The target is a glutaredoxin domain-containing protein from Dietzia, and the sequence used here may be just one domain of it. The binder is a nanobody (VHH).

Target sequence: MRIIMATTATCSVCPHVMKQLDKRGITYEAIDVTVDEAMRDLMVNQLGRLQAPAFVLLDGDDIATATVLDHCGSYDKSRLLDWQSQLAQTAA

Starting nanobody: EVQLQASGGGLVQAGGSLRLSCAASRSISSLFQAGWYRQAPGKQRELVASILIGDFLNYPDSVKGRFAISRDNAENTVYLQMNSLKPEDTAVYYCNTEDHDANDFWGQGTQVTVSS

Here is the predicted structure of the unmutated complex.
């Protein structure tokens, strides 16, 4: 399982959200949807997440074929903390 | 340290409106995030609305278009306007703030009950 943060170069709040995630010890990957076509298709066309930041919990390495376990818009810290707890249990 | 006082809850019929207020003991303009969460019996606490630095707003799909968060920096107060209320909105509503070090501060809850 992996947590992906969908970003853009123009998202002014995204660097600030990343700092808060880092302080909370949340393990995530930031992917810019303007340069990653598979990530853009997933977030925009499949999940309807039209604004950065947005988050997805994936099961699988290939974004185009991975199973979407959950997703949220923007900074939903209670959901992100729950996802991080699931990652920690799986790694054990 | 941030002390938060939430008020404005109550009983309302479905389709009605309520406005919640959360007064903070220090400036809310210096915080990373202020927001509202709710918890119904037997369920986990969930986000209802948040406002981040730069006035970036966030709503879950379940309330989008019905609820509006706002703030008054002069009064150090965060508001939640709740319209088109449904019985499933029944919960204890909590005000929350987060500082730039990811420390959370929680107010006491205020009960919102929506009758059919």
């Amino acid at each position: 399982m992996r947590i992906i943060m969908a970003t853009t170069a123009t998202c002014s709040v995204c660097p600030h959200v990343m700092k808060q995630l880092d302080k909370r010890g949340i393990t995530y990957e930031a992917i810019d949807v303007t340069v990653d076509e598979a990530m853009r298709d997933l977030m925009v066309n499949q999940l309807g997440r039209l604004q950065a930041p947005a988050f997805v919990l994936l099961d699988g390495d290939d974004i185009a074929t991975a199973t979407v376990l959950d997703h949220c818009g923007s900074y939903d810290k209670s959901r992100l903390l729950d996802w991080q707890s699931q990652l920690a249990q799986t790694a054990a | 340290e941030v002390q938060l006082q939430a008020s404005g809850g109550g009983l309302v019929q479905a389709g009605g409106s309520l406005r919640l207020s959360c007064a903070a003991s220090r400036s809310i303009s210096s915080l990373f995030q202020a927001g509202w969460y709710r918890q119904a019996p037997g369920k986990q606490r969930e986000l209802v609305a948040s406002i981040l630095i730069g006035d970036f707003l966030n709503y879950p799909d379940s309330v989008k278009g019905r609820f509006a968060i706002s703030r008054d920096n002069a009064e150090n107060t965060v508001y939640l306007q709740m319209n088109s209320l449904k019985p499933e909105d029944t919960a204890v509503y909590y005000c929350n703030t987060e500082d730039h070090d990811a420390n959370d501060f929680w107010g006491q809850g205020t009960q919102v009950t929506v009758s059919s």

The site spans helices and loops. Target V13, H16, V17 and Y75 offer nonpolar and ring surfaces, while target K23, R24, R49 and K77 carry positive charge. Numbering runs sequentially along each chain rather than by an antibody scheme, and residues belong to the nanobody unless marked as the target's. All structures and outcomes here come from computer prediction, with nothing measured in an assay.

How does G to F at position 54, in CDR2, compare with the starting design?

It ranks higher and becomes the current lead. Glycine has no side chain and makes no lasting contact, whereas the phenylalanine ring lies against target S12, V13 and H16. Neighbouring I53 also gains contact with target V13. Covering this partly nonpolar patch probably explains the gain.

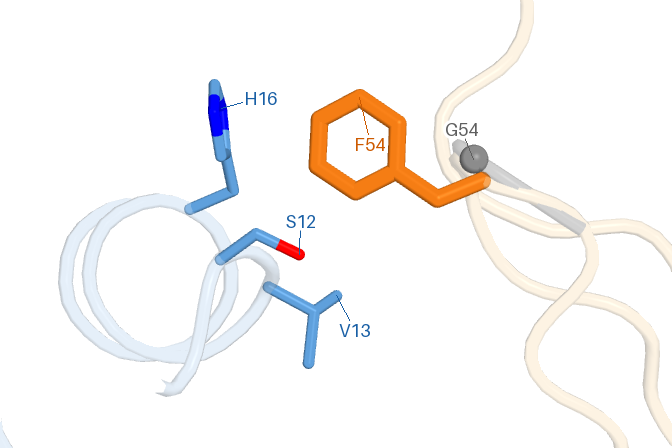
G to F at position 54, with the old residue in gray, the new side chain in orange and target S12, V13 and H16 in blue. Each close-up shows one of several predicted models, with close polar atoms joined by dashes; some don't hold up in repeat predictions, and the text doesn't count them.

What happens with L to M at position 52 and F to I at position 54, both in CDR2?

The pair ranks lower than the current lead. Methionine settles against target V13, V17 and Y75, which leucine only grazes. Isoleucine, however, loses target H16 and merely brushes target S12 and V13, and I53 loses target V13. Removing the ring seems to outweigh the added packing.

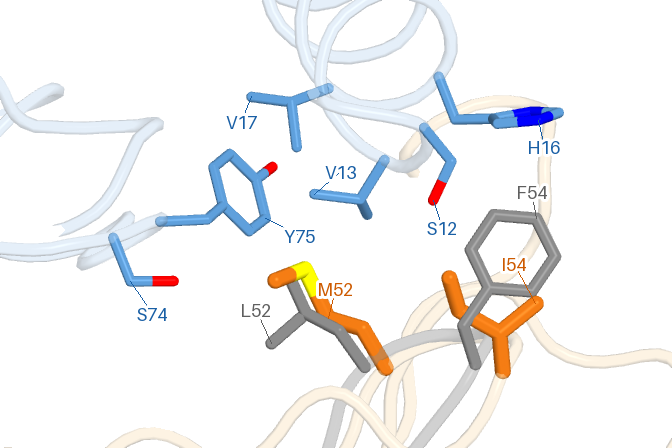
L to M at position 52 and F to I at position 54, with target S12, V13, H16, V17 and Y75.

How do N to I at position 58 in CDR2 and D to E at position 104 in CDR3 fare?

They come out behind in the prediction. Isoleucine contacts target S74 and Y75 but cannot make asparagine's hydrogen bond to the backbone of target Y75. E104 keeps the salt bridges to target R24 and K77, so the missing hydrogen bond is a plausible cause, though the longer acid may also contribute.

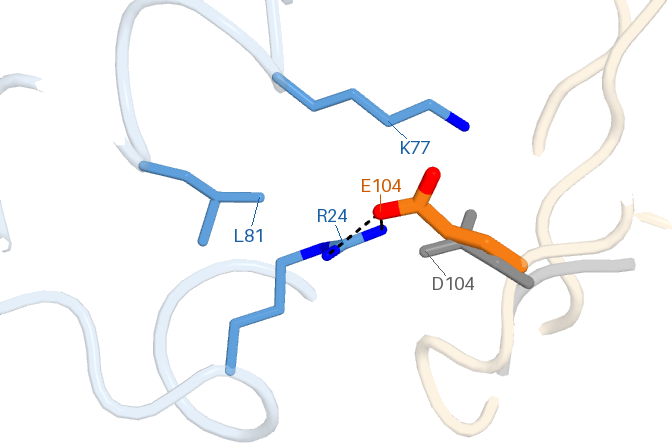
D to E at position 104, with target R24, K77 and L81.

What does I to F at position 53, in CDR2, do alone?

The modelled interaction gets weaker. Isoleucine touches target V13 and H16, while phenylalanine keeps only the histidine. The smaller, branched side chain apparently fits this spot better.

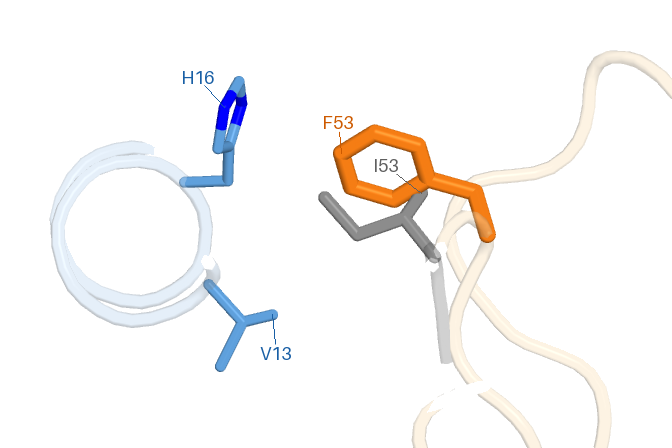
I to F at position 53, with target V13 and H16.

Where do F to N at position 54 and D to S at position 104 leave the design?

It ranks far worse, and the nanobody can no longer be placed reliably. The edits remove the ring covering target S12, V13 and H16 and the charge paired with target R24 and K77. Small, neutral, polar side chains probably replace neither.

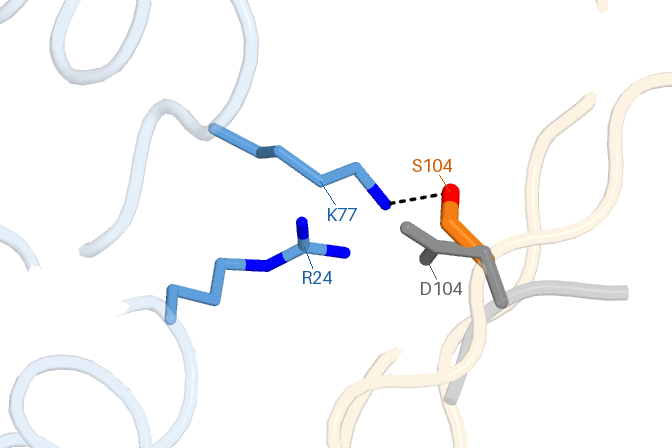
D to S at position 104, with target R24 and K77.

Within CDR3, what follows from H to W at position 100, D to V at position 101 and D to Q at position 104?

The variant falls far behind in the prediction, with no dependable binding geometry. In the current lead, the H100 backbone and the D101 carboxylate engage target K23, and D104 pairs with target R24 and K77. Stripping acids from opposite this basic surface is the likely problem, although tryptophan's bulk may add to it.

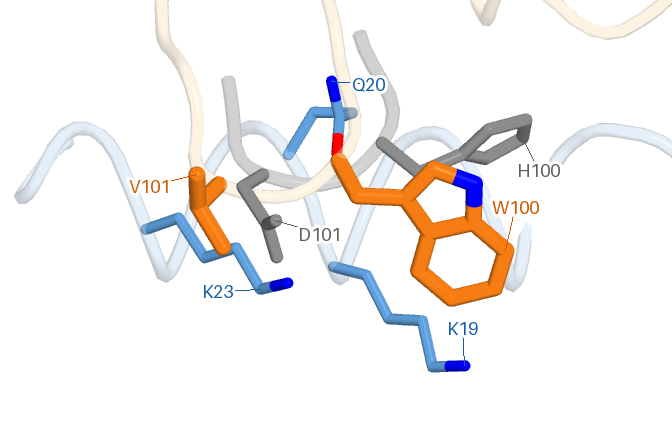
H to W at position 100 and D to V at position 101, laid onto the earlier design's pose beside target K19, Q20 and K23.

What about F to G at position 54, H to F at position 100 and D to E at position 104?

This trial ranks far lower, and its placement is too uncertain to read contacts. Glycine gives up the helpful ring against target S12, V13 and H16. The CDR3 edits, at residues that face target K23, R24 and K77, may compound that loss.

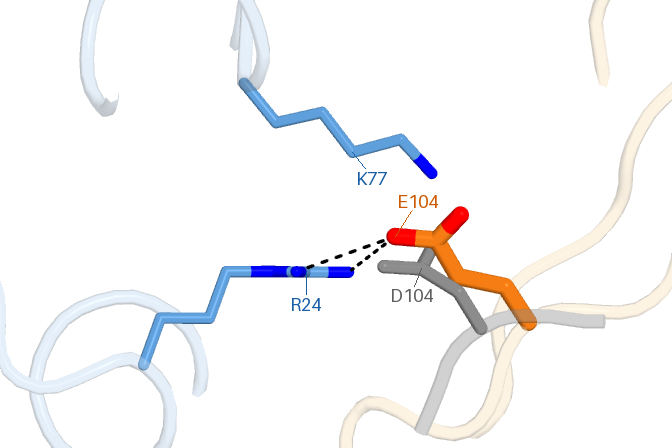
D to E at position 104, with target R24 and K77.

How does the design respond to S to G at position 50 in CDR2 and E to L at position 98 in CDR3?

The modelled interaction gets much weaker, and no trustworthy arrangement emerges. S50 only skims target Y75, but E98 hydrogen-bonds to target Q20 and Y75 and forms salt bridges with target R24 and K77. Leucine's side chain can do neither, making it the likelier cause.

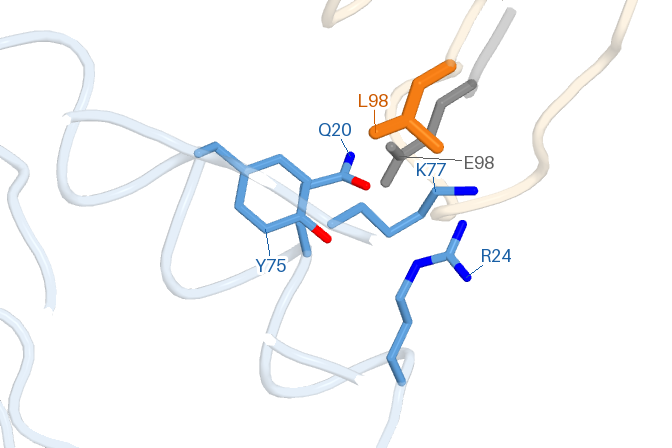
E to L at position 98, with target Q20, R24, Y75 and K77.

What is the effect of N to S at position 58 with D to N at position 104?

The design ranks worse. The shorter serine loses the hydrogen bond to the backbone of target Y75. N104 hydrogen-bonds to target R24 but lacks the charge for salt bridges, and D101 loses its pairing with target K23. New bonds from Q33 and Y37 to the target backbone do not appear to compensate.

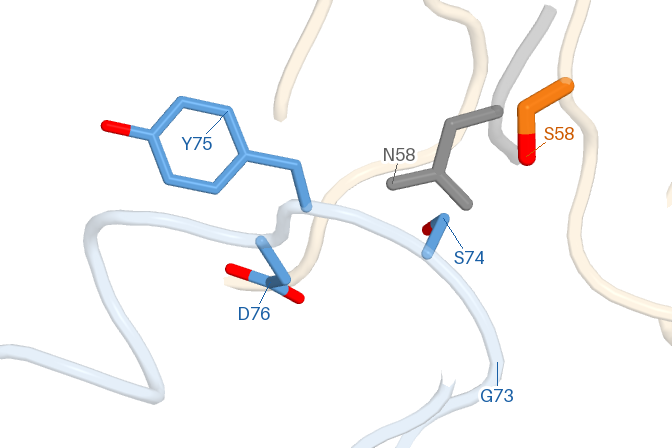
N to S at position 58, with target G73, S74, Y75 and D76.

How do F to V at position 54, F to Y at position 56 and A to I at position 102 perform together?

They rank lower. In CDR2, Y56 adds hydrogen bonds to target Q51 and the backbone of target A52, while in CDR3, I102 spreads across target Q20, K23 and R24. Yet V54 makes no lasting contact, I53 loses target V13, and D101 loses its salt bridge to target K23. These losses presumably dominate.

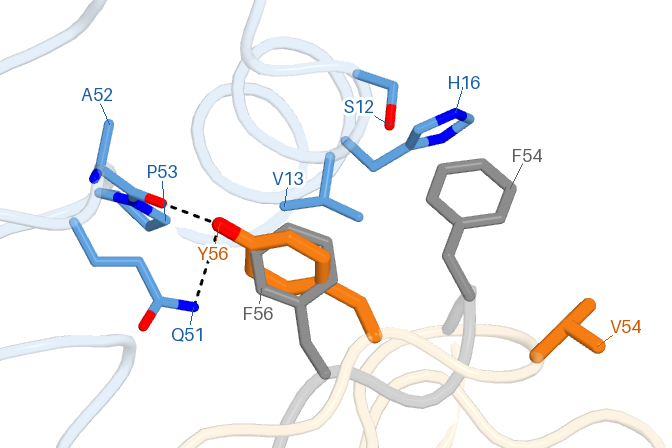
F to Y at position 56 and F to V at position 54, with target S12, V13, H16, Q51, A52 and P53.

In CDR1, what comes of S to A at position 29 and Q to E at position 33?

The pair comes out ahead in the prediction, and both edits join the current lead. Position 29 has no stable target contact before or after. Q33 hardly reaches target Y75 and K77, whereas E33 rests on that tyrosine and forms a salt bridge with the lysine. Adding a complementary charge at nearly the same size probably drives the gain.

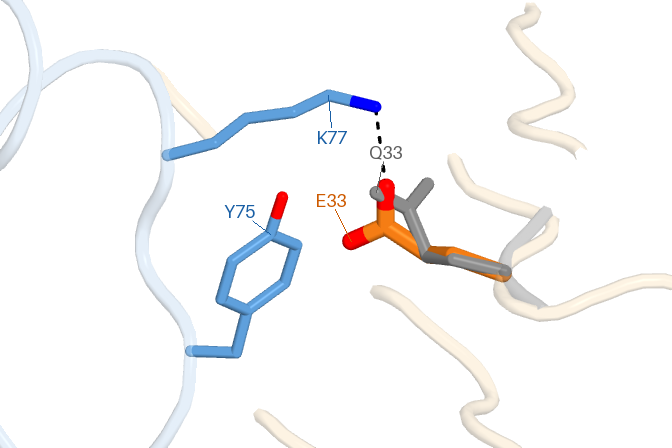
Q to E at position 33, with target Y75 and K77.

What happens with L to M at position 31, N to Q at position 58 and H to D at position 100?

The modelled interaction gets stronger, and all three edits are carried forward. Q58 keeps the hydrogen bond to the backbone of target Y75 and, being longer, also lies against that residue. Framework L47 gains a backbone hydrogen bond to target D76, and F56 reaches target P53. Position 31 in CDR1 still makes no steady contact. D100 keeps the backbone bond to target K23, and its charge may suit that basic neighbourhood, so no single edit can take the credit.

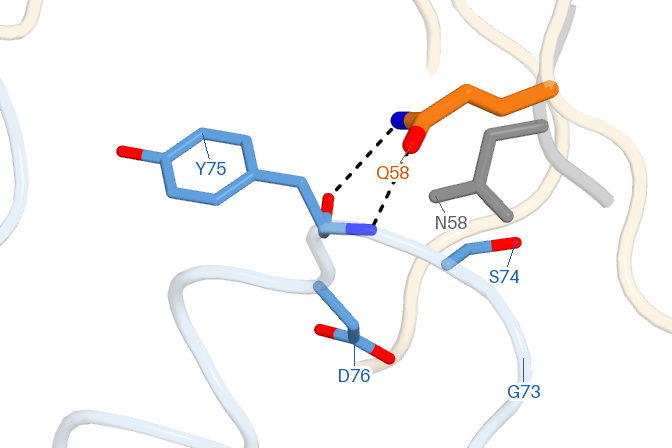
N to Q at position 58, with target G73, S74, Y75 and D76.

How do A to G at position 102 and D to Y at position 104 compare with the current lead?

They rank worse. Glycine gives up most of alanine's contact with target Q20 and R24. Tyrosine lies along target R24, K77 and L81 but forms no salt bridges, suggesting that added surface is a poor substitute for charge here.

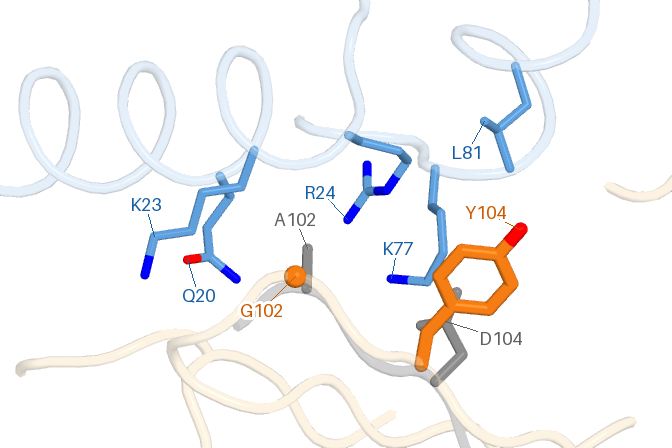
D to Y at position 104 and A to G at position 102, with target Q20, K23, R24, K77 and L81.

What results from Q to N at position 58, D to F at position 100 and D to E at position 104?

The design comes out far behind in the prediction. N58 keeps its hydrogen bond but loses the packing against target Y75, F100 loses the backbone bond to target K23, and E104 pairs with target R24 but no longer with target K77. L47 also loses its bond to target D76. Several modest losses may be adding up.

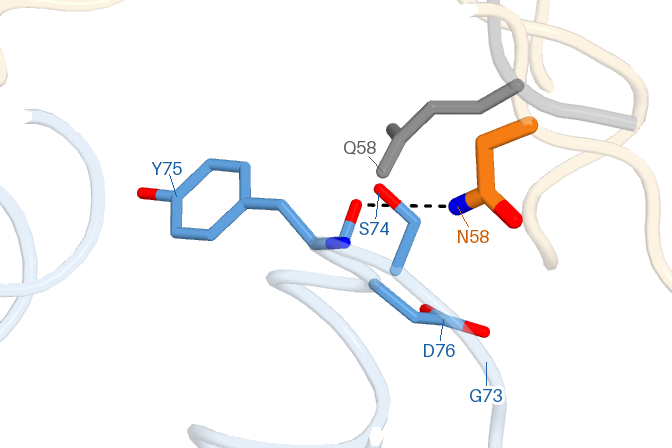
Q to N at position 58, with target G73, S74, Y75 and D76.

Where do Y to K at position 59, E to Q at position 98 and D to E at position 99 place the design?

It ranks lower. Position 59 in CDR2 just grazes target S74 either way. Q98 hydrogen-bonds to target Q20, R24, Y75 and K77 but forfeits the salt bridges. E99 loses the backbone bond to target Q20, and D101 its pairing with target K23. Reduced charge pairing is a reasonable explanation.

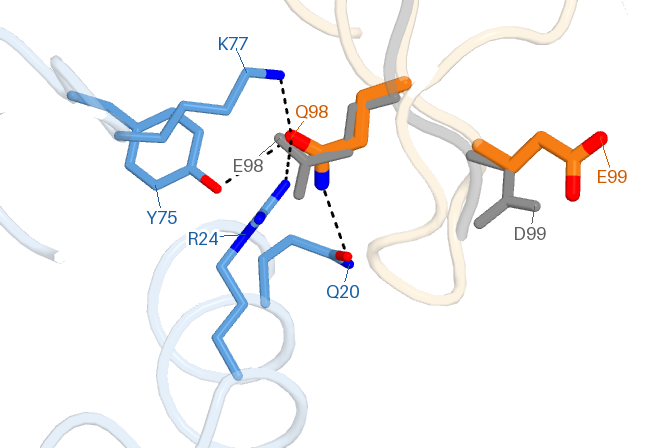
E to Q at position 98 and D to E at position 99, with target Q20, R24, Y75 and K77.

What do L to I at position 52 in CDR2 and N to H at position 96 in CDR3 do?

The modelled interaction gets far weaker. I52 keeps target V13 but loses target Y75. H96 presses against target K77 without asparagine's hydrogen bond, and D104 loses its salt bridge to that lysine, although Y37 gains a hydrogen bond to it. The bulkier histidine may disturb the polar network there.

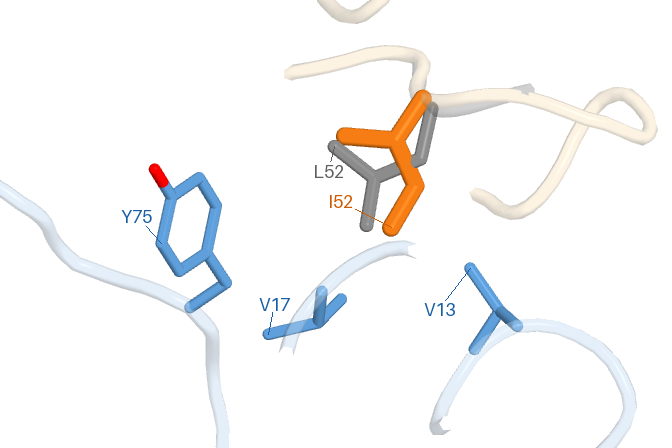
L to I at position 52, with target V13, V17 and Y75.

How do Q to R at position 58 and Y to F at position 59 fare?

This pair ranks worse. Arginine bonds to the backbone of target A52 and abandons glutamine's contacts with target Y75, while F56 loses target P53. Position 59 has little contact to lose, so the redirected side chain at position 58 is the likelier cause.

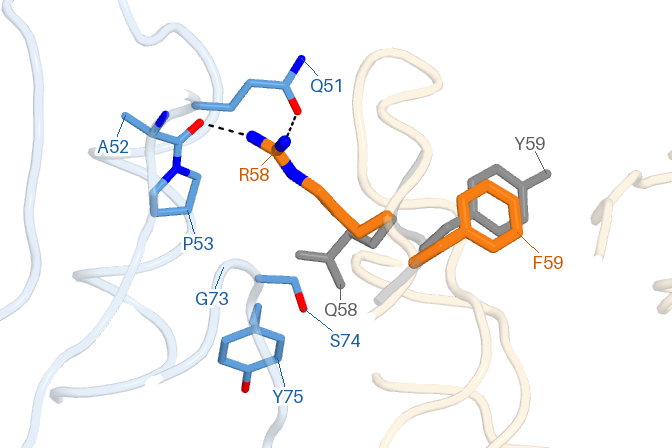
Q to R at position 58 and Y to F at position 59, with target A52, P53, S74 and Y75.

What follows from L to N at position 52, F to W at position 54 and D to Y at position 104?

The variant ranks far lower and cannot be positioned with confidence. A polar amide replaces the leucine that meets target V13 and Y75, a larger ring replaces F54, and an acid facing target R24 and K77 disappears. Any of these could contribute, and there are no new contacts to distinguish them.

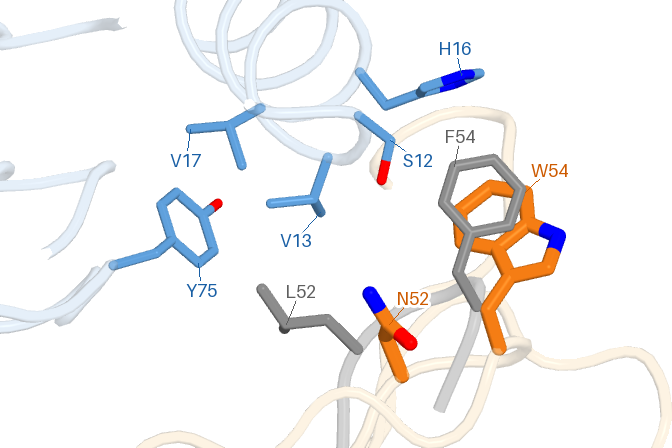
F to W at position 54 and L to N at position 52, laid onto the earlier design's pose beside target S12, V13, H16, V17 and Y75.

The best design overall carries S to A at position 29, L to M at position 31, Q to E at position 33, G to F at position 54, N to Q at position 58 and H to D at position 100. It ranks far better than the start, and its interface is predicted with confidence.

Final nanobody: EVQLQASGGGLVQAGGSLRLSCAASRSIASMFEAGWYRQAPGKQRELVASILIFDFLQYPDSVKGRFAISRDNAENTVYLQMNSLKPEDTAVYYCNTEDDDANDFWGQGTQVTVSS

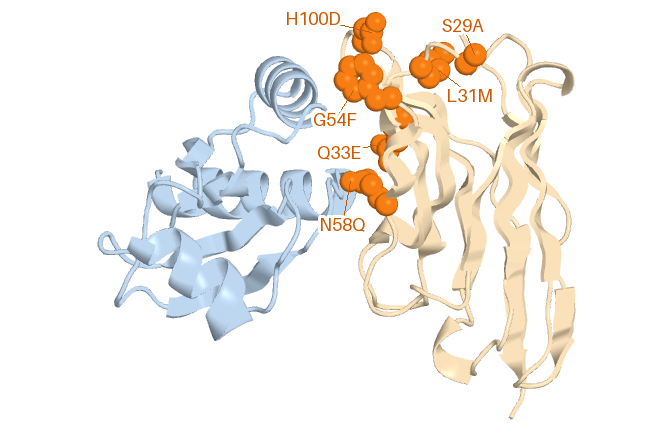
The whole final complex, with the target in pale blue, the nanobody in pale orange and side chains that differ from the start as orange spheres.

Against this target, the predictions favor nonpolar side chains over target V13, H16, V17 and Y75, supplied by F32, L52, I53, F54 and F56. Single edits support phenylalanine over glycine at position 54 and isoleucine over phenylalanine at position 53. At position 58, the favored design has a glutamine that both touches target Y75 and hydrogen-bonds to its backbone.

The predictions also favor acids facing the basic surface: E33, E98 and D104 around target K77, the latter two also meeting target R24, with D101 at target K23 and framework D61 at target R49. A small amide at position 96 completes the network around target K77. They disfavor neutralizing the CDR3 acids, lengthening D104, enlarging N96, replacing L52 or F54, and giving up the bond from position 58 to target Y75, though these lessons rest mostly on combined edits. In these predictions, extra contacts elsewhere do not make up for losing the ring at position 54 or the charge pairs.